The target is a bacterial plasmid stabilization protein: MITLLAKAERDLRRIGPGPQRGRILAGLRDLDAGSDNLDTKALVGSAPWLRLRVGDYRVLYRDTDSAAGVVHVITRIVHRRELDRAVTTLPEG

The starting nanobody, numbered sequentially rather than by an antibody scheme, is: QVQLVESGGGLVQPGGRLRLSCAASGFFINVLEVQWYRQSPGTERELVAAIMLSVPFTDYGDSVKGRFTISRDNAKTTVYLEMNSLKPEDTATYYCSAGFGYDDYWGRGTQVTVSS

The two are predicted to dock like this:
Amino acid sequence: MITLLAKAERDLRRIGPGPQRGRILAGLRDLDAGSDNLDTKALVGSAPWLRLRVGDYRVLYRDTDSAAGVVHVITRIVHRRELDRAVTTLPEG
Amino acid sequence: QVQLVESGGGLVQPGGRLRLSCAASGFFINVLEVQWYRQSPGTERELVAAIMLSVPFTDYGDSVKGRFTISRDNAKTTVYLEMNSLKPEDTATYYCSAGFGYDDYWGRGTQVTVSS
């Protein structure tokens, strides 16, 4: 299950409709499906936060459990050049 | 092959309402996002509304926010644009677009004319 936090929704609106947003949405669909071919990593020094790579973009998220299974909570969707700055704004785990 | 067909356009008086439909043949299950665009002669194409089909996200152009509502019918794979409180400035050809992650597919458009 995918949940978008307010900052992630604003990031999607800033990116706007187009090929890049389409690829990001495909990445989110595959994340929700539990695909094994995704480029995900833990963010060093920022547990419990994870990063999904989609082209030049980085999806910052964490996982939480619910009665219906794993929920992927998306906090930011940023261009790779903005990753370091975006990581400084992540909520404490 | 995906084909998009818009319908529901027409002539309406100011303050009126219309409901546009975007129906897909083929791969609507694999569609990730559907958008409505509009264009008047001599202007650039403008985003009106967007809806994502796998996450709870909608977006609206500033000029239509609060007056237009995008929605979907999962059973029939149709996306709707409810247009209320229509103004002459809403007169345009309205296009539906569907995205599959790489390329968008476009309909032929439907004309909306708001005139007294």

All structures and binding effects here are computed, and none has been tested by experiment.

## E33G and M52L

The first mutant, E33G with M52L, is a far poorer predicted binder than the starting design, our initial reference. In that reference, Glu33 of the binder's CDR1 forms a salt bridge with target Arg21 and rests against Leu25, while Met52 of CDR2 reaches target Leu12, Arg21 and Leu25. The mutant cannot be placed reliably on the target. Glycine removes the charge pair and leucine changes the shape of a hydrophobic contact, so either could be responsible.

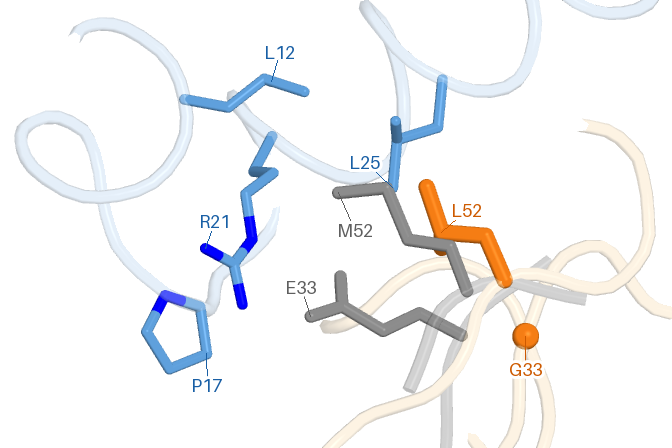
M52L and E33G near target Leu12, Pro17, Arg21 and Leu25, with old side chains in gray, new ones in orange and target residues in blue. Each close-up shows one of several predicted models, with close polar atoms joined by dashes; the text follows the consensus of the predictions, so the two can differ.

## M52I and V55T

Combining M52I and V55T in CDR2 gives a better predicted binder. Of the target residues that methionine reaches, Ile52 keeps only Leu25. Binder Val55 lies against target Ile2, whereas Thr55 just grazes Leu4 on the same strand. Meanwhile, binder Phe57 gains contact with target Arg21.

The more compact isoleucine may let Phe57 settle closer, but the two mutations arrive together and neither can take the credit alone. Both are carried forward in the new reference.

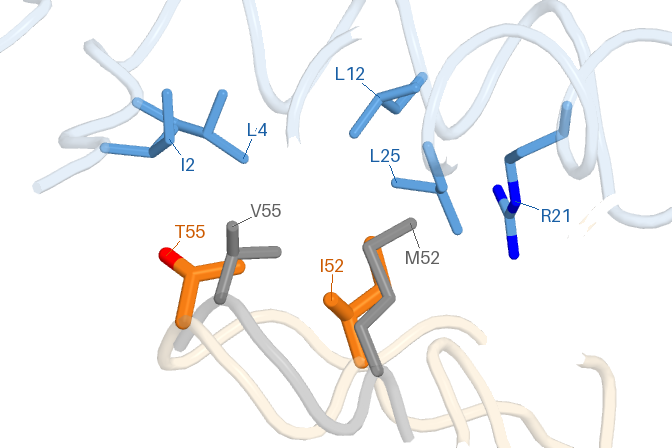
M52I and V55T with target Ile2, Leu4, Leu12, Arg21 and Leu25.

## F57S

F57S makes a much poorer predicted binder. The reference's Phe57 ring, in CDR2, sits against target Glu9, Leu12, Arg13 and Arg21, and with serine there is no dependable model of the complex. Although mostly charged, these helical residues offer nonpolar carbon along their side chains. A broad ring can cover that surface, and serine is probably too small and polar to do so.

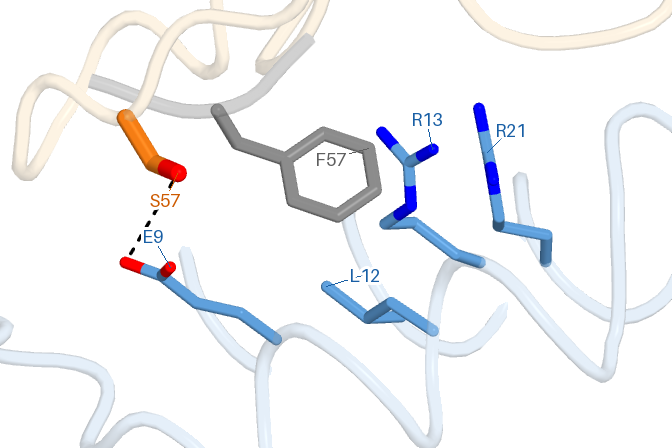
F57S with target Glu9, Leu12, Arg13 and Arg21.

## L32W

The CDR1 mutant L32W is a poorer predicted binder. Binder Leu32 fits against Leu25, Ala26 and Arg29 on a target helix. Tryptophan keeps Arg29 but trades the other two for Leu28, which suggests that the indole is too bulky to sit where leucine does.

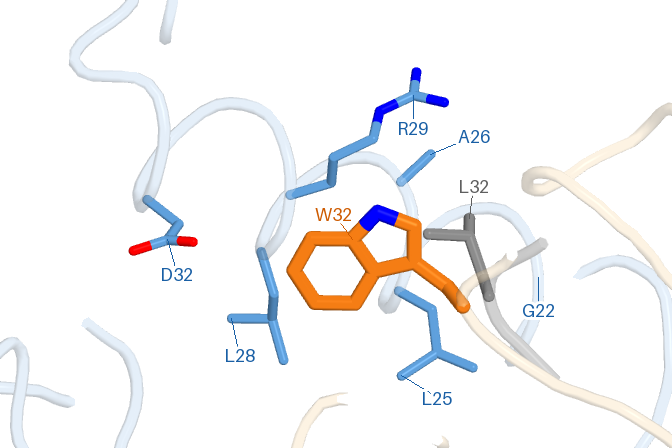
L32W beside target Gly22, Leu25, Ala26, Leu28, Arg29 and Asp32.

## D59S

With D59S, the nanobody becomes a far poorer predicted binder. In the current reference, CDR2's Asp59 lies against target Arg13 and makes a salt bridge with Arg21. The serine mutant has no well-defined binding position. Serine can hydrogen-bond but cannot offset the charge of these arginines, a likely reason for the loss.

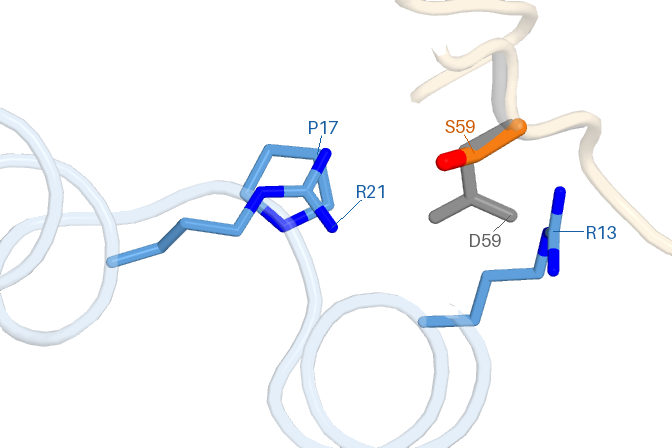
D59S laid onto the reference pose, with target Arg13, Pro17 and Arg21.

## Y102K

Y102K leaves predicted binding about the same. Tyr102, in the binder's CDR3, leans on target Arg23, which lysine only brushes. Losing the ring and putting a positive charge near an arginine might be expected to hurt, so this contact seems to contribute little. The reference keeps tyrosine.

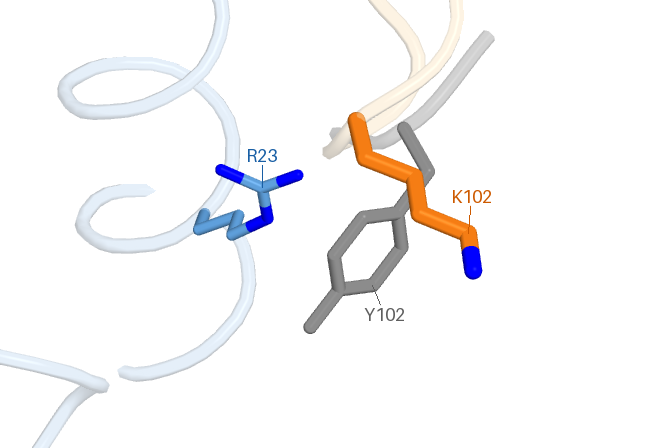
Y102K next to target Arg23.

## V31F

V31F yields a better predicted binder. Val31 in CDR1 has no consistent contact with the target, but phenylalanine reaches target Ile2 on the strand and Leu28, Arg29 and Asp32 on the helix. The nanobody also shifts: its Leu32 leaves target Leu25, Ala26 and Arg29, and its Phe100 moves onto Leu25 and Ala26.

The ring appears to cover a partly hydrophobic patch beyond valine's reach, though the rearrangement may contribute too. V31F joins M52I and V55T in the reference.

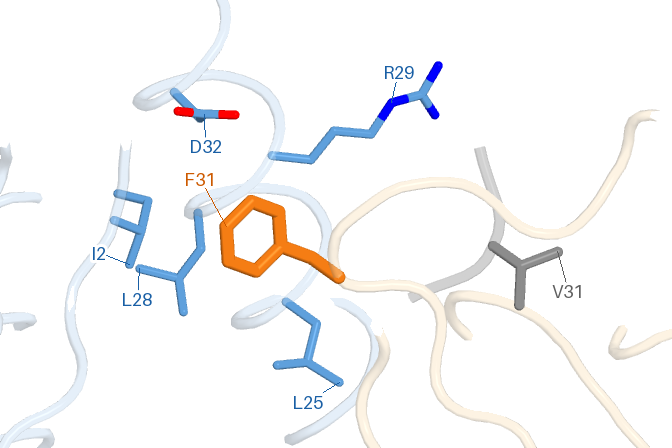
V31F, with the old binder laid onto the new pose, among target Ile2, Leu25, Leu28, Arg29 and Asp32.

## I29S and S54N

Together, I29S and S54N produce a poorer predicted binder. Binder position 29, in CDR1, only skims target Arg29 with either side chain, and position 54, in CDR2, has no stable target contact before or after. The contacts do not explain this loss.

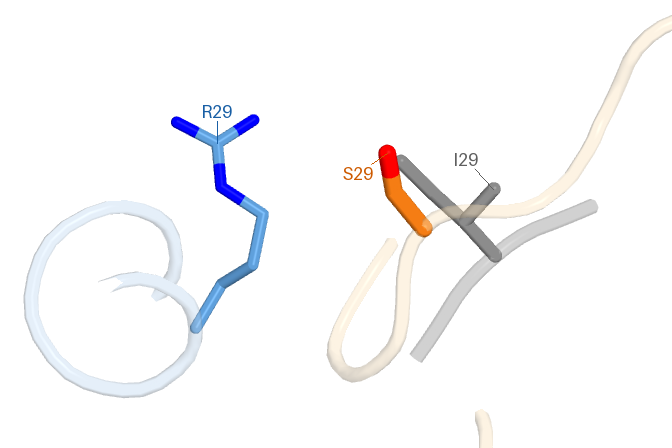
Binder mutation I29S near target Arg29.

## F100D and Y102R

The CDR3 pair F100D and Y102R is about level with the reference as a predicted binder. Binder Phe100 covers target Gly22, Leu25, Ala26 and Arg29, whereas aspartate makes only glancing contact with Arg29. Arg102 loses the tyrosine's contact with target Pro19.

The nanobody repositions, bringing its Leu32 back onto target Leu25, Ala26 and Arg29 while its Phe31 leaves Ile2, Leu28 and Arg29. Leucine may be compensating for the missing ring on this helix. Neither mutation is kept.

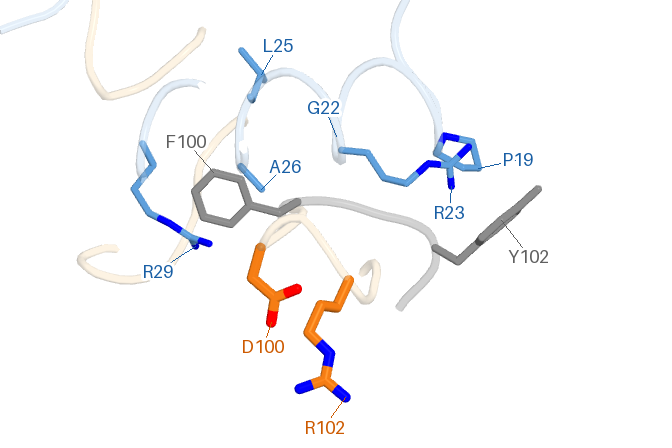
F100D and Y102R with target Pro19, Gly22, Arg23, Leu25, Ala26 and Arg29.

## N30S and F100D

Pairing N30S with F100D also gives a comparable predicted binder. In CDR1, Ser30 gives up asparagine's faint contacts with target Arg29 and Asp32, and binder Asp100 again only grazes Arg29.

A similar shift follows: binder Leu32 returns to target Leu25 and Ala26, binder Gln35 meets target Pro17, and Phe31 loses the same partners as before. Seeing this in both F100D mutants supports the idea that the helix can be covered in more than one way. The reference is unchanged.

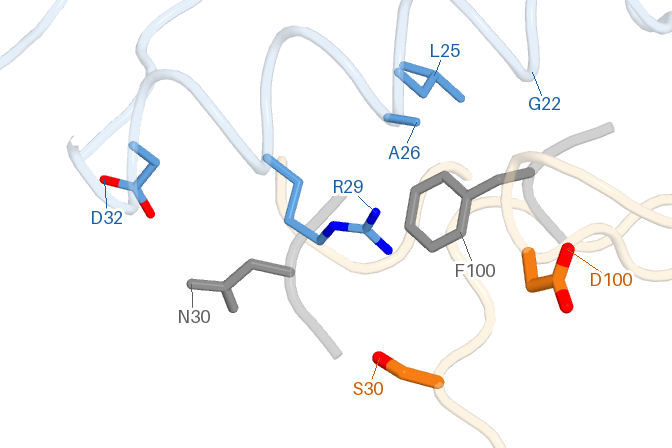
F100D and N30S with target Gly22, Leu25, Ala26, Arg29 and Asp32.

## I52L and T55S

The mutant carrying I52L and T55S is a far poorer predicted binder. The reference's Ile52 and Thr55 rest on target Leu25 and Leu4, respectively, and the mutant has no convincing bound arrangement. Both mutations look conservative, but each removes a branch at the beta carbon, which may matter for the fit or for the shape of CDR2. Leu52 has now appeared in two large losses, each time with another mutation, so its own role remains uncertain.

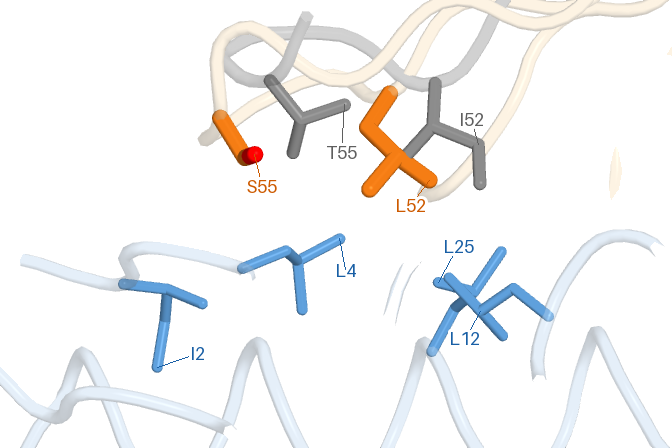
I52L and T55S with target Ile2, Leu4, Leu12 and Leu25.

## D59L and Y102G

D59L plus Y102G gives a much poorer predicted binder. In this reference, binder Asp59 lies against target Arg13 and forms its salt bridge there, while binder Tyr102 contacts target Pro19. The mutant's placement is too uncertain to interpret. The lost charge is the likelier cause, since D59S is damaging alone and position 102 has tolerated other residues, though glycine could also loosen CDR3.

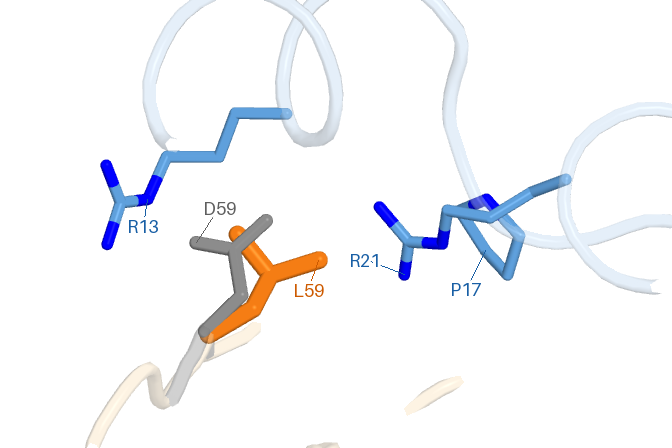
D59L laid onto the reference pose, with target Arg13, Pro17 and Arg21.

## N30S

On its own, N30S makes neither a better nor a poorer predicted binder. Binder Asn30 lightly brushes target Arg29 and Asp32, and serine keeps only the marginal contact with Arg29. This fits a position at the rim of the interface, where one small polar residue can replace another. Asn30 stays.

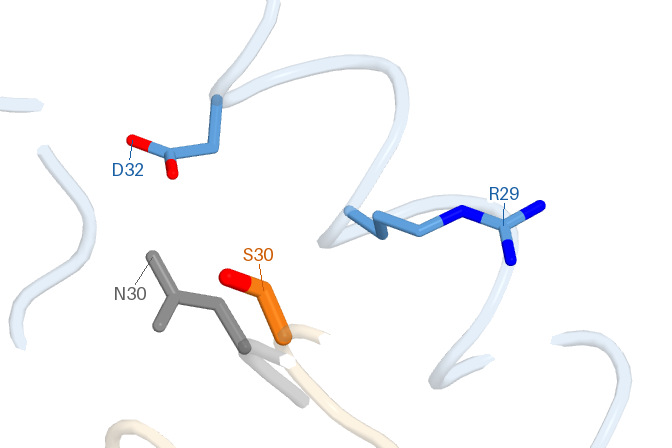
N30S near target Arg29 and Asp32.

## E33G and Y102R

Combining E33G with Y102R results in a far poorer predicted binder. The mutations remove the binder's salt-bridge partner for target Arg21 and the ring that meets target Pro19, and no reliable complex emerges. Y102R is tolerated alongside F100D, whereas both mutants containing E33G fare badly. That points to Glu33, although no mutant isolates it.

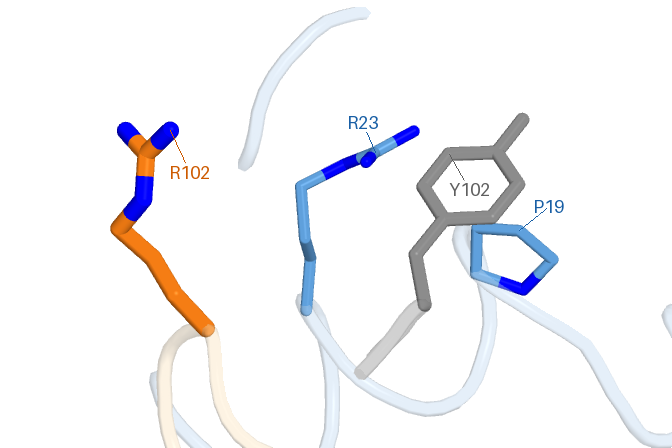
Y102R laid onto the reference pose, with target Pro19 and Arg23.

## I52R

I52R is a much poorer predicted binder. Binder Ile52 makes a hydrophobic contact with target Leu25, and the arginine mutant cannot be positioned with confidence. A long, positively charged side chain is probably a poor match for this nonpolar spot, especially with target Arg21 nearby.

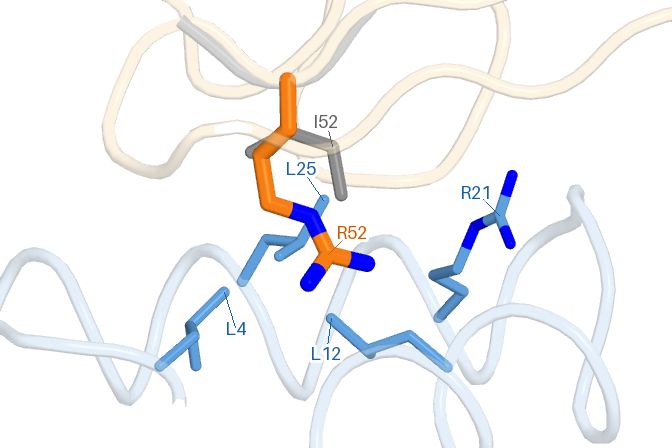
I52R laid onto the reference pose, with target Leu4, Leu12, Arg21 and Leu25.

## D59G

The single mutation D59G makes a far poorer predicted binder. Glycine has no side chain to replace the aspartate's packing and salt bridge with target Arg13, and the binding geometry becomes uncertain. Added flexibility could play a part, but the simplest explanation shared by the serine, leucine and glycine mutants is the missing carboxylate.

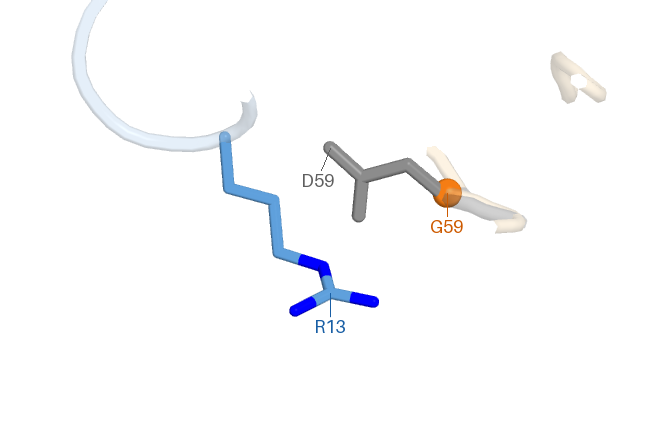
D59G laid onto the reference pose, with target Arg13.

## F31K

F31K turns the reference into a much poorer predicted binder. Binder Phe31 nestles among target Ile2, Leu28, Arg29 and Asp32, while the lysine mutant has no trustworthy placement. Losing the ring's contacts is unlikely to be the whole story, since valine supports a modeled complex and the F100D mutants give up most of those contacts at little cost. Lysine's charge may be unwelcome beside the target's hydrophobic residues and Arg29, even with Asp32 close by.

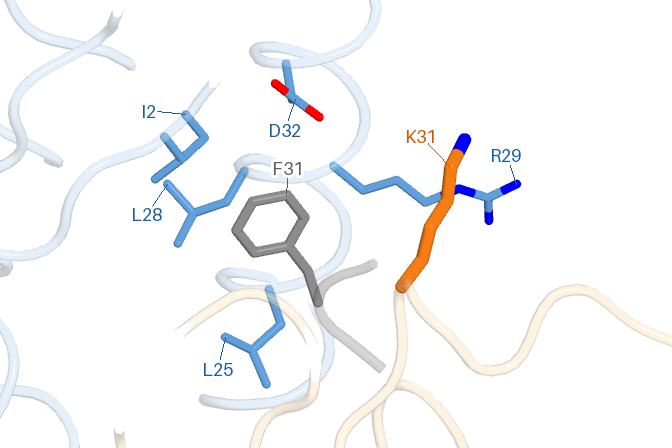
F31K laid onto the reference pose, with target Ile2, Leu25, Leu28, Arg29 and Asp32.

## The final design and what the predictions favor

The best design carries V31F, M52I and V55T. It is a far better predicted binder than the start, with an interface modeled at moderate confidence. Its sequence is: QVQLVESGGGLVQPGGRLRLSCAASGFFINFLEVQWYRQSPGTERELVAAIILSTPFTDYGDSVKGRFTISRDNAKTTVYLEMNSLKPEDTATYYCSAGFGYDDYWGRGTQVTVSS

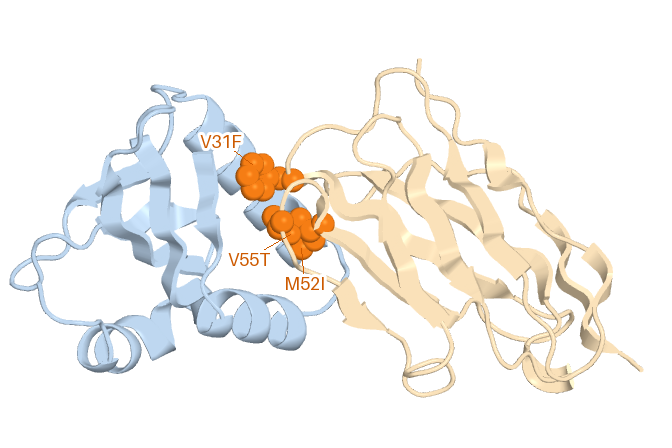
The whole final complex, with the target in pale blue, the binder in pale orange and the side chains changed by V31F, M52I and V55T as orange spheres.

The predictions favor a binder that meets target Arg13 and Arg21 with both acidic side chains and a ring. Binder Asp59 and Glu33 supply the charges, with more direct evidence for Asp59, and Phe57 lies against both arginines. Alongside them, binder Thr58 makes a backbone hydrogen bond to target Arg13, and framework Leu47 contacts target Pro17, though neither position is varied here.

On the target's nonpolar surface, the models prefer an aromatic ring at binder position 31, facing Ile2 and Leu28, and the beta-branched pair Ile52 and Thr55, facing Leu25 and Leu4. Target Leu25 and Ala26 can apparently be covered by either binder Phe100 or Leu32, and binder positions 30 and 102 tolerate some change.

The predictions argue against removing either acid, replacing Phe57 with a small polar residue, placing a positive charge at 31 or 52, or enlarging Leu32 to tryptophan. They also disfavor I52L with T55S, and I29S with S54N, so even conservative or peripheral mutations deserve checking.